# Substitutions in a minibinder against the Ribonuclease 3 DRBM domain

The target was the DRBM domain of Ribonuclease 3 from Verminephrobacter eiseniae.

Target sequence: DAKTALQEWLASRKMKPPQYQVVARVGAAHCPTFEVACGIPALGLTERGSAGSRQAGEQAAAAAMLATLKA

Starting binder sequence: SPEAKRRAELKEEYSELRYNRNEIKEVIRTLKDKIRKAKEELERQQAAGNQQEAAATAAKIAQLQGHLKQAKRNLKQYERKMRRTKRELA

This is the structural model for those sequences.
């Protein structure tokens, strides 16, 4: 999955693991959307992802970060 | 001795900063290449009259440019820290 792949990408480069934070919870009361930020301290970069759960939001943010970092 | 130990710690710190500085340089190179390719795609989309696709590509370019700006700023911070550490080792 994207979180594991990002962690491995960073570990292979001796960088600290990603930091995840829920930055917004929006949408209907029974159908919320979680907006999650993924930060890479060593690079000073942040990406966001959104999904119907915190865990899925983290995966989306990690996938976006990998797409930014990989050629 | 305490002086020898401190000097060894500074050398290790410098090596780690240099490594991270080099990694951020690679990220910057990747971002520049992605921006170049996206601008070429935008030109094709505009020439073809694909306005909706062009707007999406322009938004992606702006996002990548933001990432590039942040990465360059972080690179400068690493370079400043490297200069300070090198002065302490002098």
């Amino acid at each position: 999955d994207a979180k594991t792949a990002l962690q491995e990408w960073l570990a292979s480069r001796k960088m600290k693991p990603p930091q995840y934070q829920v930055v917004a919870r929006v949408g209907a009361a029974h159908c919320p959307t979680f907006e999650v930020a993924c930060g890479i301290p060593a690079l000073g970069l942040t990406e966001r992802g959104s999904a119907g759960s915190r865990q899925a939001g983290e995966q989306a943010a990690a996938a976006a970060m990998l797409a930014t970092l990989k050629a | 001795s305490p002086e020898a130990k401190r000097r060894a710690e500074l050398k290790e710190e410098y090596s780690e900063l240099r490594y991270n500085r080099n990694e951020i340089k690679e990220v910057i190179r990747t971002l520049k290449d992605k921006i170049r390719k996206a601008k070429e795609e935008l030109e094709r989309q505009q020439a073809a009259g694909n306005q909706q696709e062009a707007a999406a590509t322009a938004a992606k370019i702006a996002q990548l440019q933001g990432h590039l700006k942040q990465a360059k700023r972080n690179l400068k911070q690493y370079e400043r820290k490297m200069r300070r550490t090198k002065r302490e080792l002098a």

All structures and binding effects described here were predicted by computation, and none was measured.

## Candidate 1: K34F

In helix 1 of the starting binder, K34 hydrogen-bonded to the backbone of target A67 and K70. What K34F produced was weaker predicted binding. The variant could not be placed reliably on the target. Phenylalanine has no side-chain donor, so the loss of those bonds was a likely cause. The starting design remained the template, the best design so far.

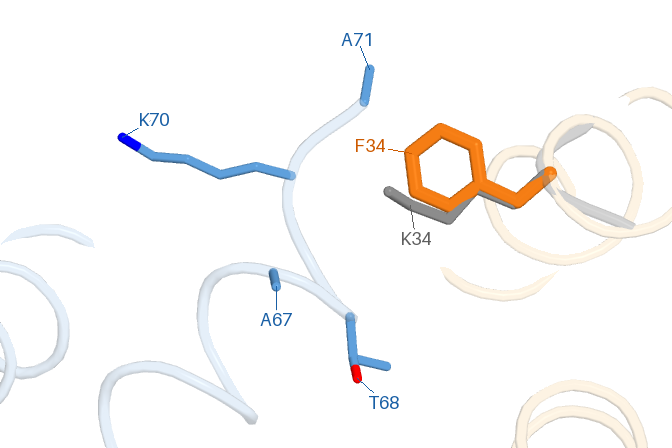
K34F beside target A67, T68, K70 and A71, overlaid on the earlier pose, with the old side chain gray, the new one orange and target residues blue. Here and below, any dashes link polar atoms that lie close in one sampled model; some don't hold up in repeat predictions, and the text doesn't count them.

## Candidate 2: Q63H

Binder Q63, in helix 2, hydrogen-bonded to target E47. Predicted affinity following Q63H turned out higher. Histidine kept the bond and also packed against E47, while binder N74 gained contact with target G44. The ring probably added contact surface without sacrificing the polar interaction. Q63H entered the template.

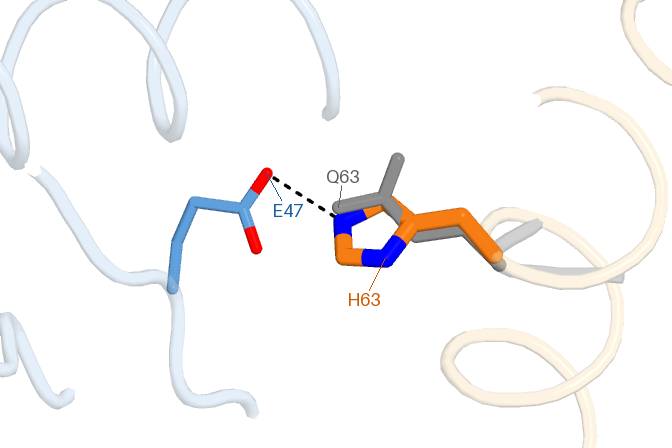
Q63H beside target E47.

## Candidate 3: T30S

Binder T30, in helix 1, rested against target A71. Computed affinity for T30S was severely compromised. Serine held no stable target contact, and binder V27 lost its packing against target L69, although binder K34 gained a bond to the backbone of target T68. The threonine methyl group apparently helped seat this stretch of helix. T30 was retained.

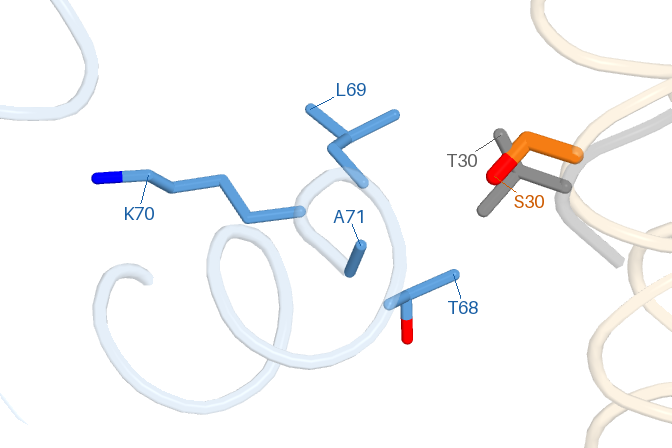
T30S with target T68, L69, K70 and A71.

## Candidate 4: Y19T

Binder Y19, in helix 1, lay against target R13 and hydrogen-bonded to its backbone. The Y19T variant was predicted to bind more tightly than the template. Threonine only grazed target R13 and K14, while binder H67 gained packing against target L45. Removing the bulky ring may have let the helices settle better, since the local contacts alone did not explain the gain. Y19T was carried forward.

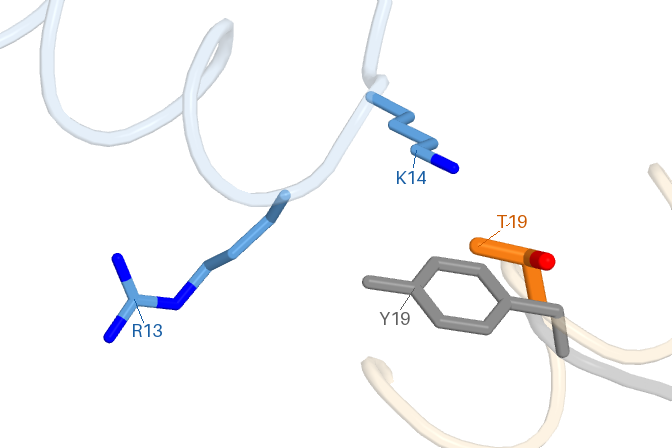
Y19T near target R13 and K14.

## Candidate 5: H63Y

The template's H63 packed against target E47 and hydrogen-bonded to it. Variant H63Y, modelled against the target, showed a large loss in affinity. Tyrosine made both of the same kinds of contact, which left the loss unexplained. Its longer side chain may have reached E47 only with poorer geometry. H63 stayed.

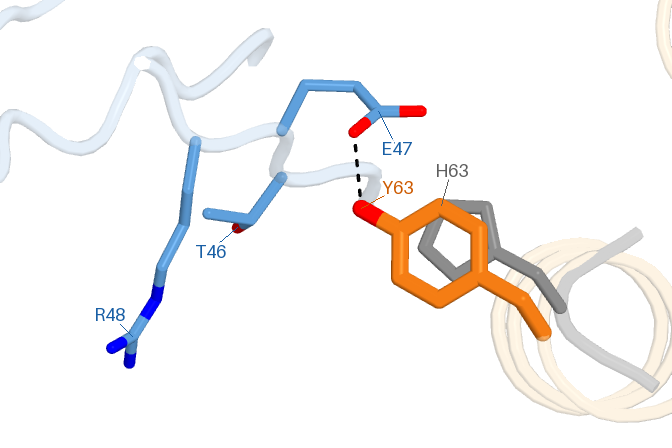
H63Y with target T46, E47 and R48.

## Candidate 6: H63R

H63R replaced the same binder histidine, the partner of target E47, with a long, positively charged side chain. The substitution produced weaker binding in the model. Arginine formed no lasting target contact, despite the opposite charge on E47. Together with the glutamine and tyrosine results, this suggested that a compact ring mattered more here than charge or reach. The template kept H63.

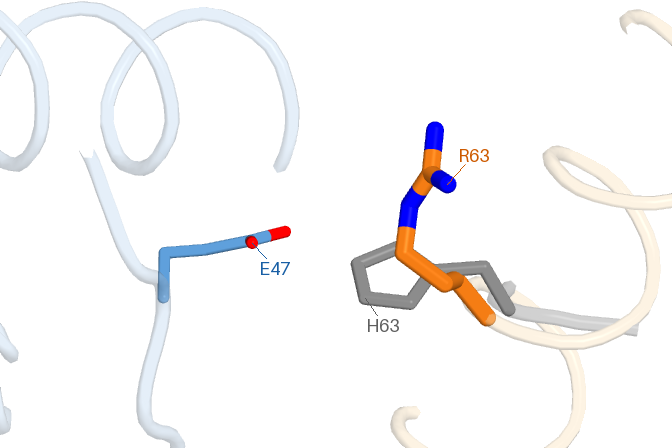
H63R beside target E47.

## Candidate 7: K34L + Y78P

Binder K34 bonded to the backbone of target A67 and K70, while binder Y78, in helix 2, packed against target A42 and bonded to its backbone. Computed affinity following K34L + Y78P came out lower. The binder adopted a different pose, with L34 against target L69 and P78 making no consistent contact. Leucine cannot replace lysine's hydrogen bonds, and proline tends to disrupt helices, so either could have contributed. Neither was kept.

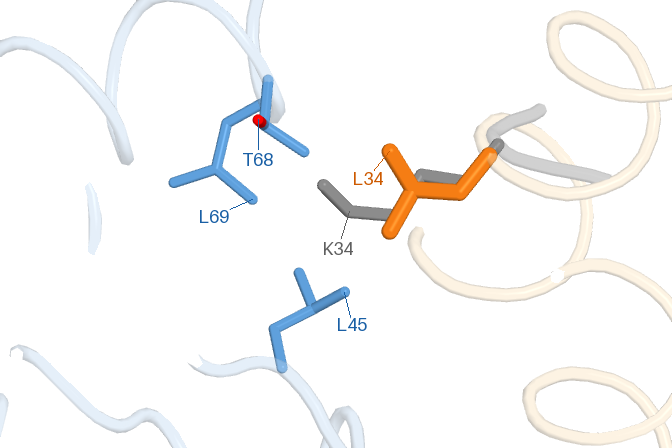
K34L with target L45, T68 and L69, the earlier binder overlaid on the new pose.

## Candidate 8: K34Q

K34Q put a neutral amide in place of the binder lysine that bonded to target A67 and K70. Predicted affinity was heavily compromised. No dependable binding pose emerged. Although glutamine can donate hydrogen bonds, it probably lacked the reach or positive charge suited to the backbone carbonyls at the end of the target helix. K34 remained.

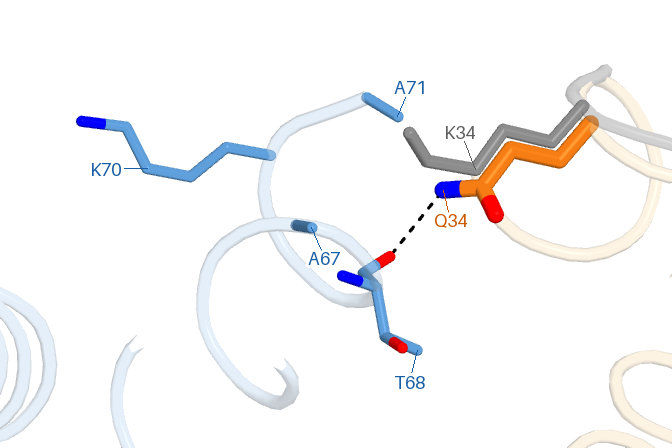
K34Q with target A67, T68, K70 and A71.

## Candidate 9: T30Y

T30Y introduced a large aromatic side chain where binder T30 met target A71. The variant was expected to bind far less tightly than the template. Its position on the target was uncertain. With serine apparently too small and tyrosine plausibly too bulky, the site seemed to call for something close to threonine's size and shape. T30 stayed.

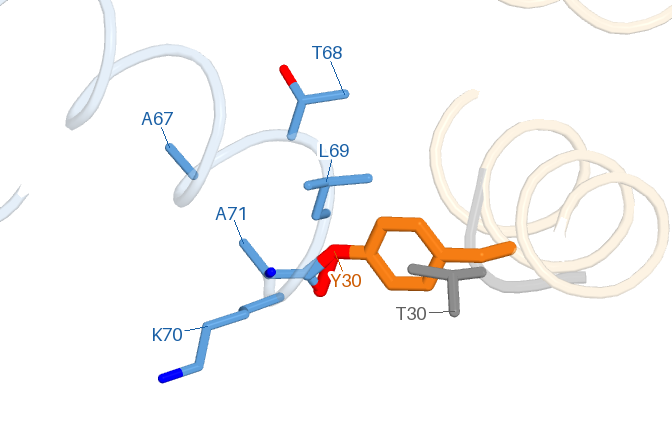
T30Y with target A67, T68, L69, K70 and A71.

## Candidate 10: E23N + R29K

In binder helix 1, E23 formed a salt bridge with target R13 and packed against R13 and M15, whereas binder R29 had no regular target partner. Variant E23N + R29K showed a gain in modelled affinity. N23 kept the M15 contact and exchanged the salt bridge for a hydrogen bond to the R13 backbone, while K29 stayed unengaged. The new bond was a plausible cause, but neither substitution was tested alone. Both entered the template.

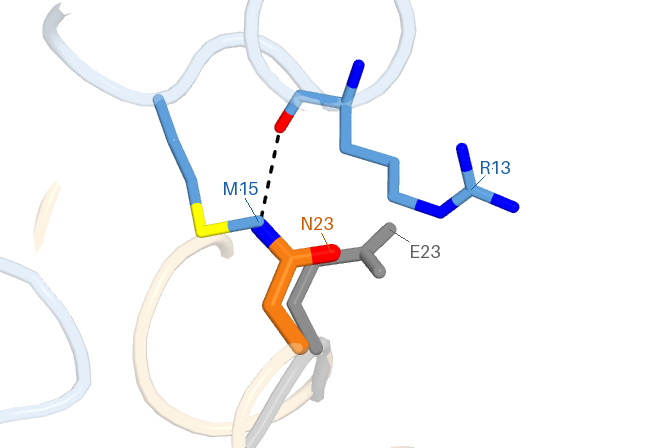
E23N beside target R13 and M15.

## Candidate 11: V27T + Y78V

Binder V27, in helix 1, sat against target L43 and L69, and binder Y78 engaged target A42 through packing and a backbone hydrogen bond. What V27T + Y78V produced was much weaker predicted binding. The model gave no trustworthy pose. Threonine would put a hydroxyl against two leucines, and valine would lack tyrosine's reach and hydroxyl, but their effects could not be separated. Both were dropped.

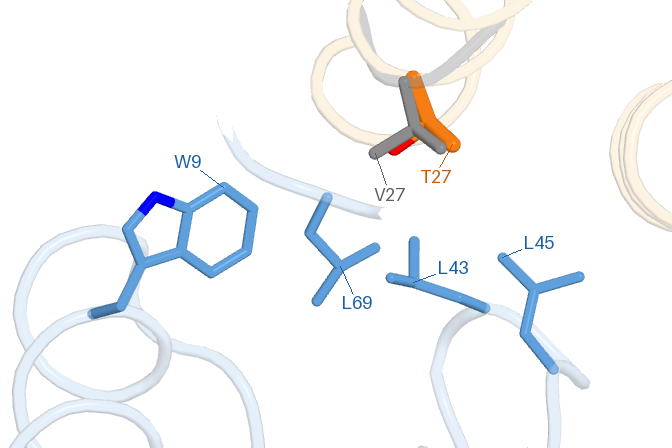
V27T overlaid on the earlier pose, with target W9, L43, L45 and L69.

## Candidate 12: N23D

The template's N23 bonded to the backbone of target R13 and touched target M15. Predicted affinity following N23D turned out far lower. Aspartate packed against both residues and formed a salt bridge with R13, but the backbone bond disappeared. Binder K34 and N74 gained packing against target T68 and L43, respectively. These additions apparently could not make up for losing the amide donor. N23 was retained.

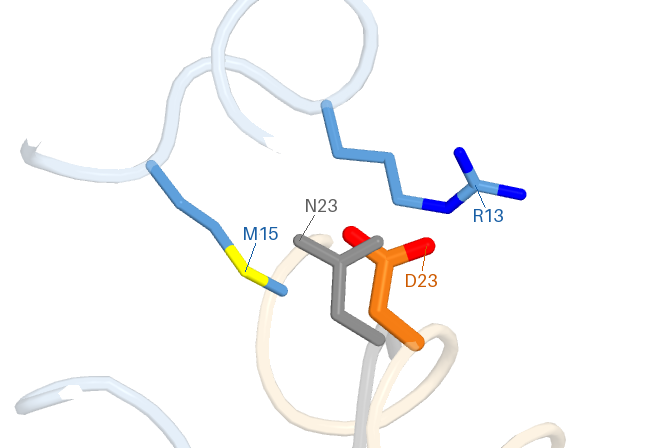
N23D beside target R13 and M15.

## Candidate 13: E16L

Binder E16, in helix 1, had no persistent contact with the target. Computed affinity for E16L was essentially unaltered. Leucine found no steady partner either, suggesting that added hydrophobic surface had nothing to bury against here. The template kept E16.

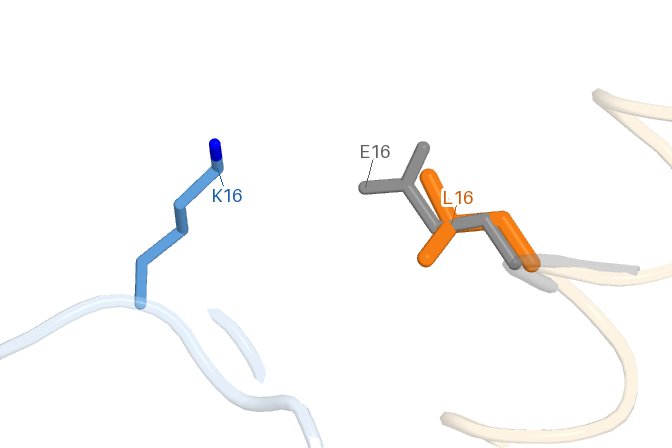
E16L with target K16.

## Candidate 14: N23S

N23S shortened the binder side chain that contacted target M15 and the backbone of target R13. The variant was predicted to bind less tightly than the template. Serine still touched M15, and binder N74 gained packing against target L43, but the bond to R13 was lost. Serine was probably too short to donate where asparagine did. N23 stayed.

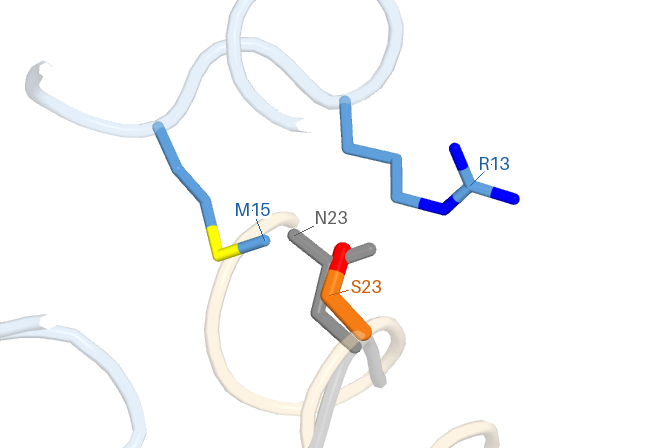
N23S beside target R13 and M15.

## Candidate 15: L31H

Binder L31, in helix 1, only brushed target T68. Variant L31H, modelled against the target, showed no appreciable change in affinity. Histidine lightly touched target L45 and T68, and nearby contacts shifted. Binder V27 switched from target L69 to L45, and binder Q70 gained packing against target G44. Binder H67 lost its bond to target E47 and its packing against T68, but bonded to the backbone of target T46. These changes may have cancelled out. L31 was kept.

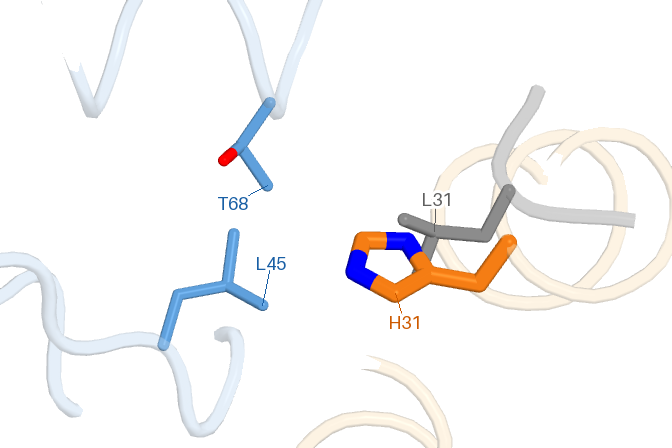
L31H near target L45 and T68.

## Candidate 16: I24F

Binder I24, in helix 1, packed against target L43. I24F produced far weaker binding in the model. Phenylalanine touched target A42 as well as L43, while binder Y78 lost its packing against A42 and binder E26 gained a salt bridge with target R13. The larger ring probably crowded Y78 out of a useful position. I24 remained.

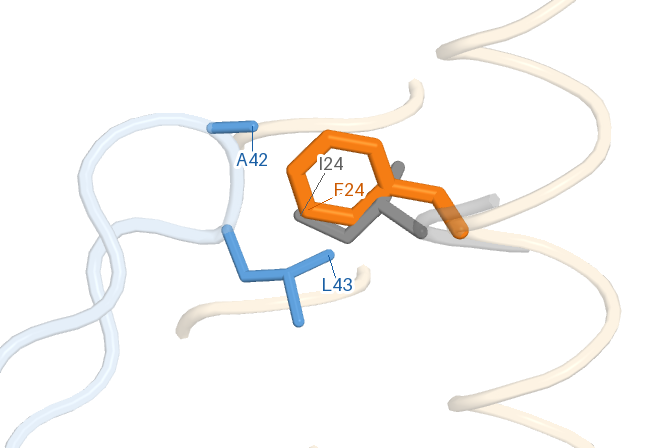
I24F beside target A42 and L43.

## Candidate 17: E16V

E16V placed a branched hydrophobic residue at a binder position that had no stable target contact. Predicted affinity following the substitution came out about the same. Valine, like leucine, remained unengaged, consistent with a position outside the working interface. The template was left unchanged.

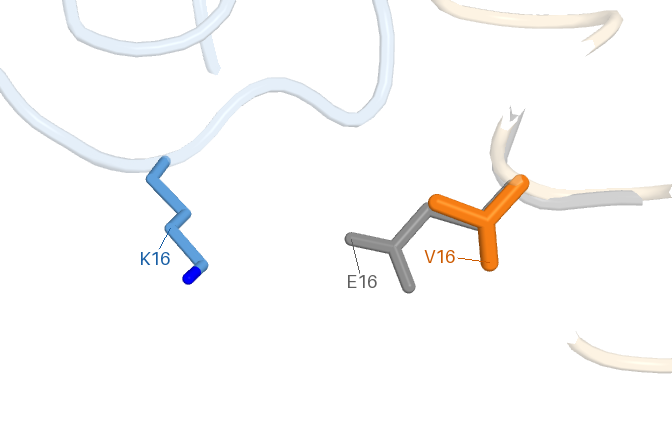
E16V with target K16.

## Final template: Y19T + E23N + R29K + Q63H

Candidate 10 was the best design overall. It ranked far above the start in predicted binding, and its interface was modelled with confidence.

Final binder sequence: SPEAKRRAELKEEYSELRTNRNNIKEVIKTLKDKIRKAKEELERQQAAGNQQEAAATAAKIAHLQGHLKQAKRNLKQYERKMRRTKRELA

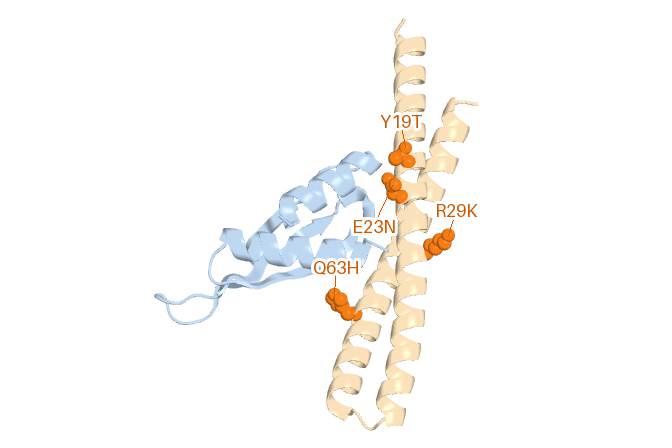
The final complex, with the target pale blue, the binder pale orange and side chains that differ from the start as orange spheres.

## What the predictions favored

Along binder helix 1, the predictions favored modest side chains in the middle and hydrogen-bond donors on either side. I24 and V27 covered target L43, V27 also reached target L69, and T30 fitted against target A71. Flanking them, a neutral amide at 23 bonded to the backbone of target R13, and lysine at 34 to that of target A67 and K70.

On binder helix 2, histidine at 63 was the preferred partner for target E47. Binder H67 contacted target L45, E47 and T68, binder Q70 lay against target L45, and binder N74 and Y78 bonded to the backbone of target L43 and A42, respectively. None of these last four was substituted alone, so their individual requirements remained open.

The predictions argued against aromatic bulk at binder positions 24, 30 and 34, tyrosine or arginine at 63, serine at 23 or 30, aspartate at 23 and glutamine at 34. Threonine was preferred to tyrosine at 19, while the substitutions at 16 and 31 made little difference. Overall, close fit and well-placed backbone hydrogen bonds appeared to count for more than extra bulk or salt bridges.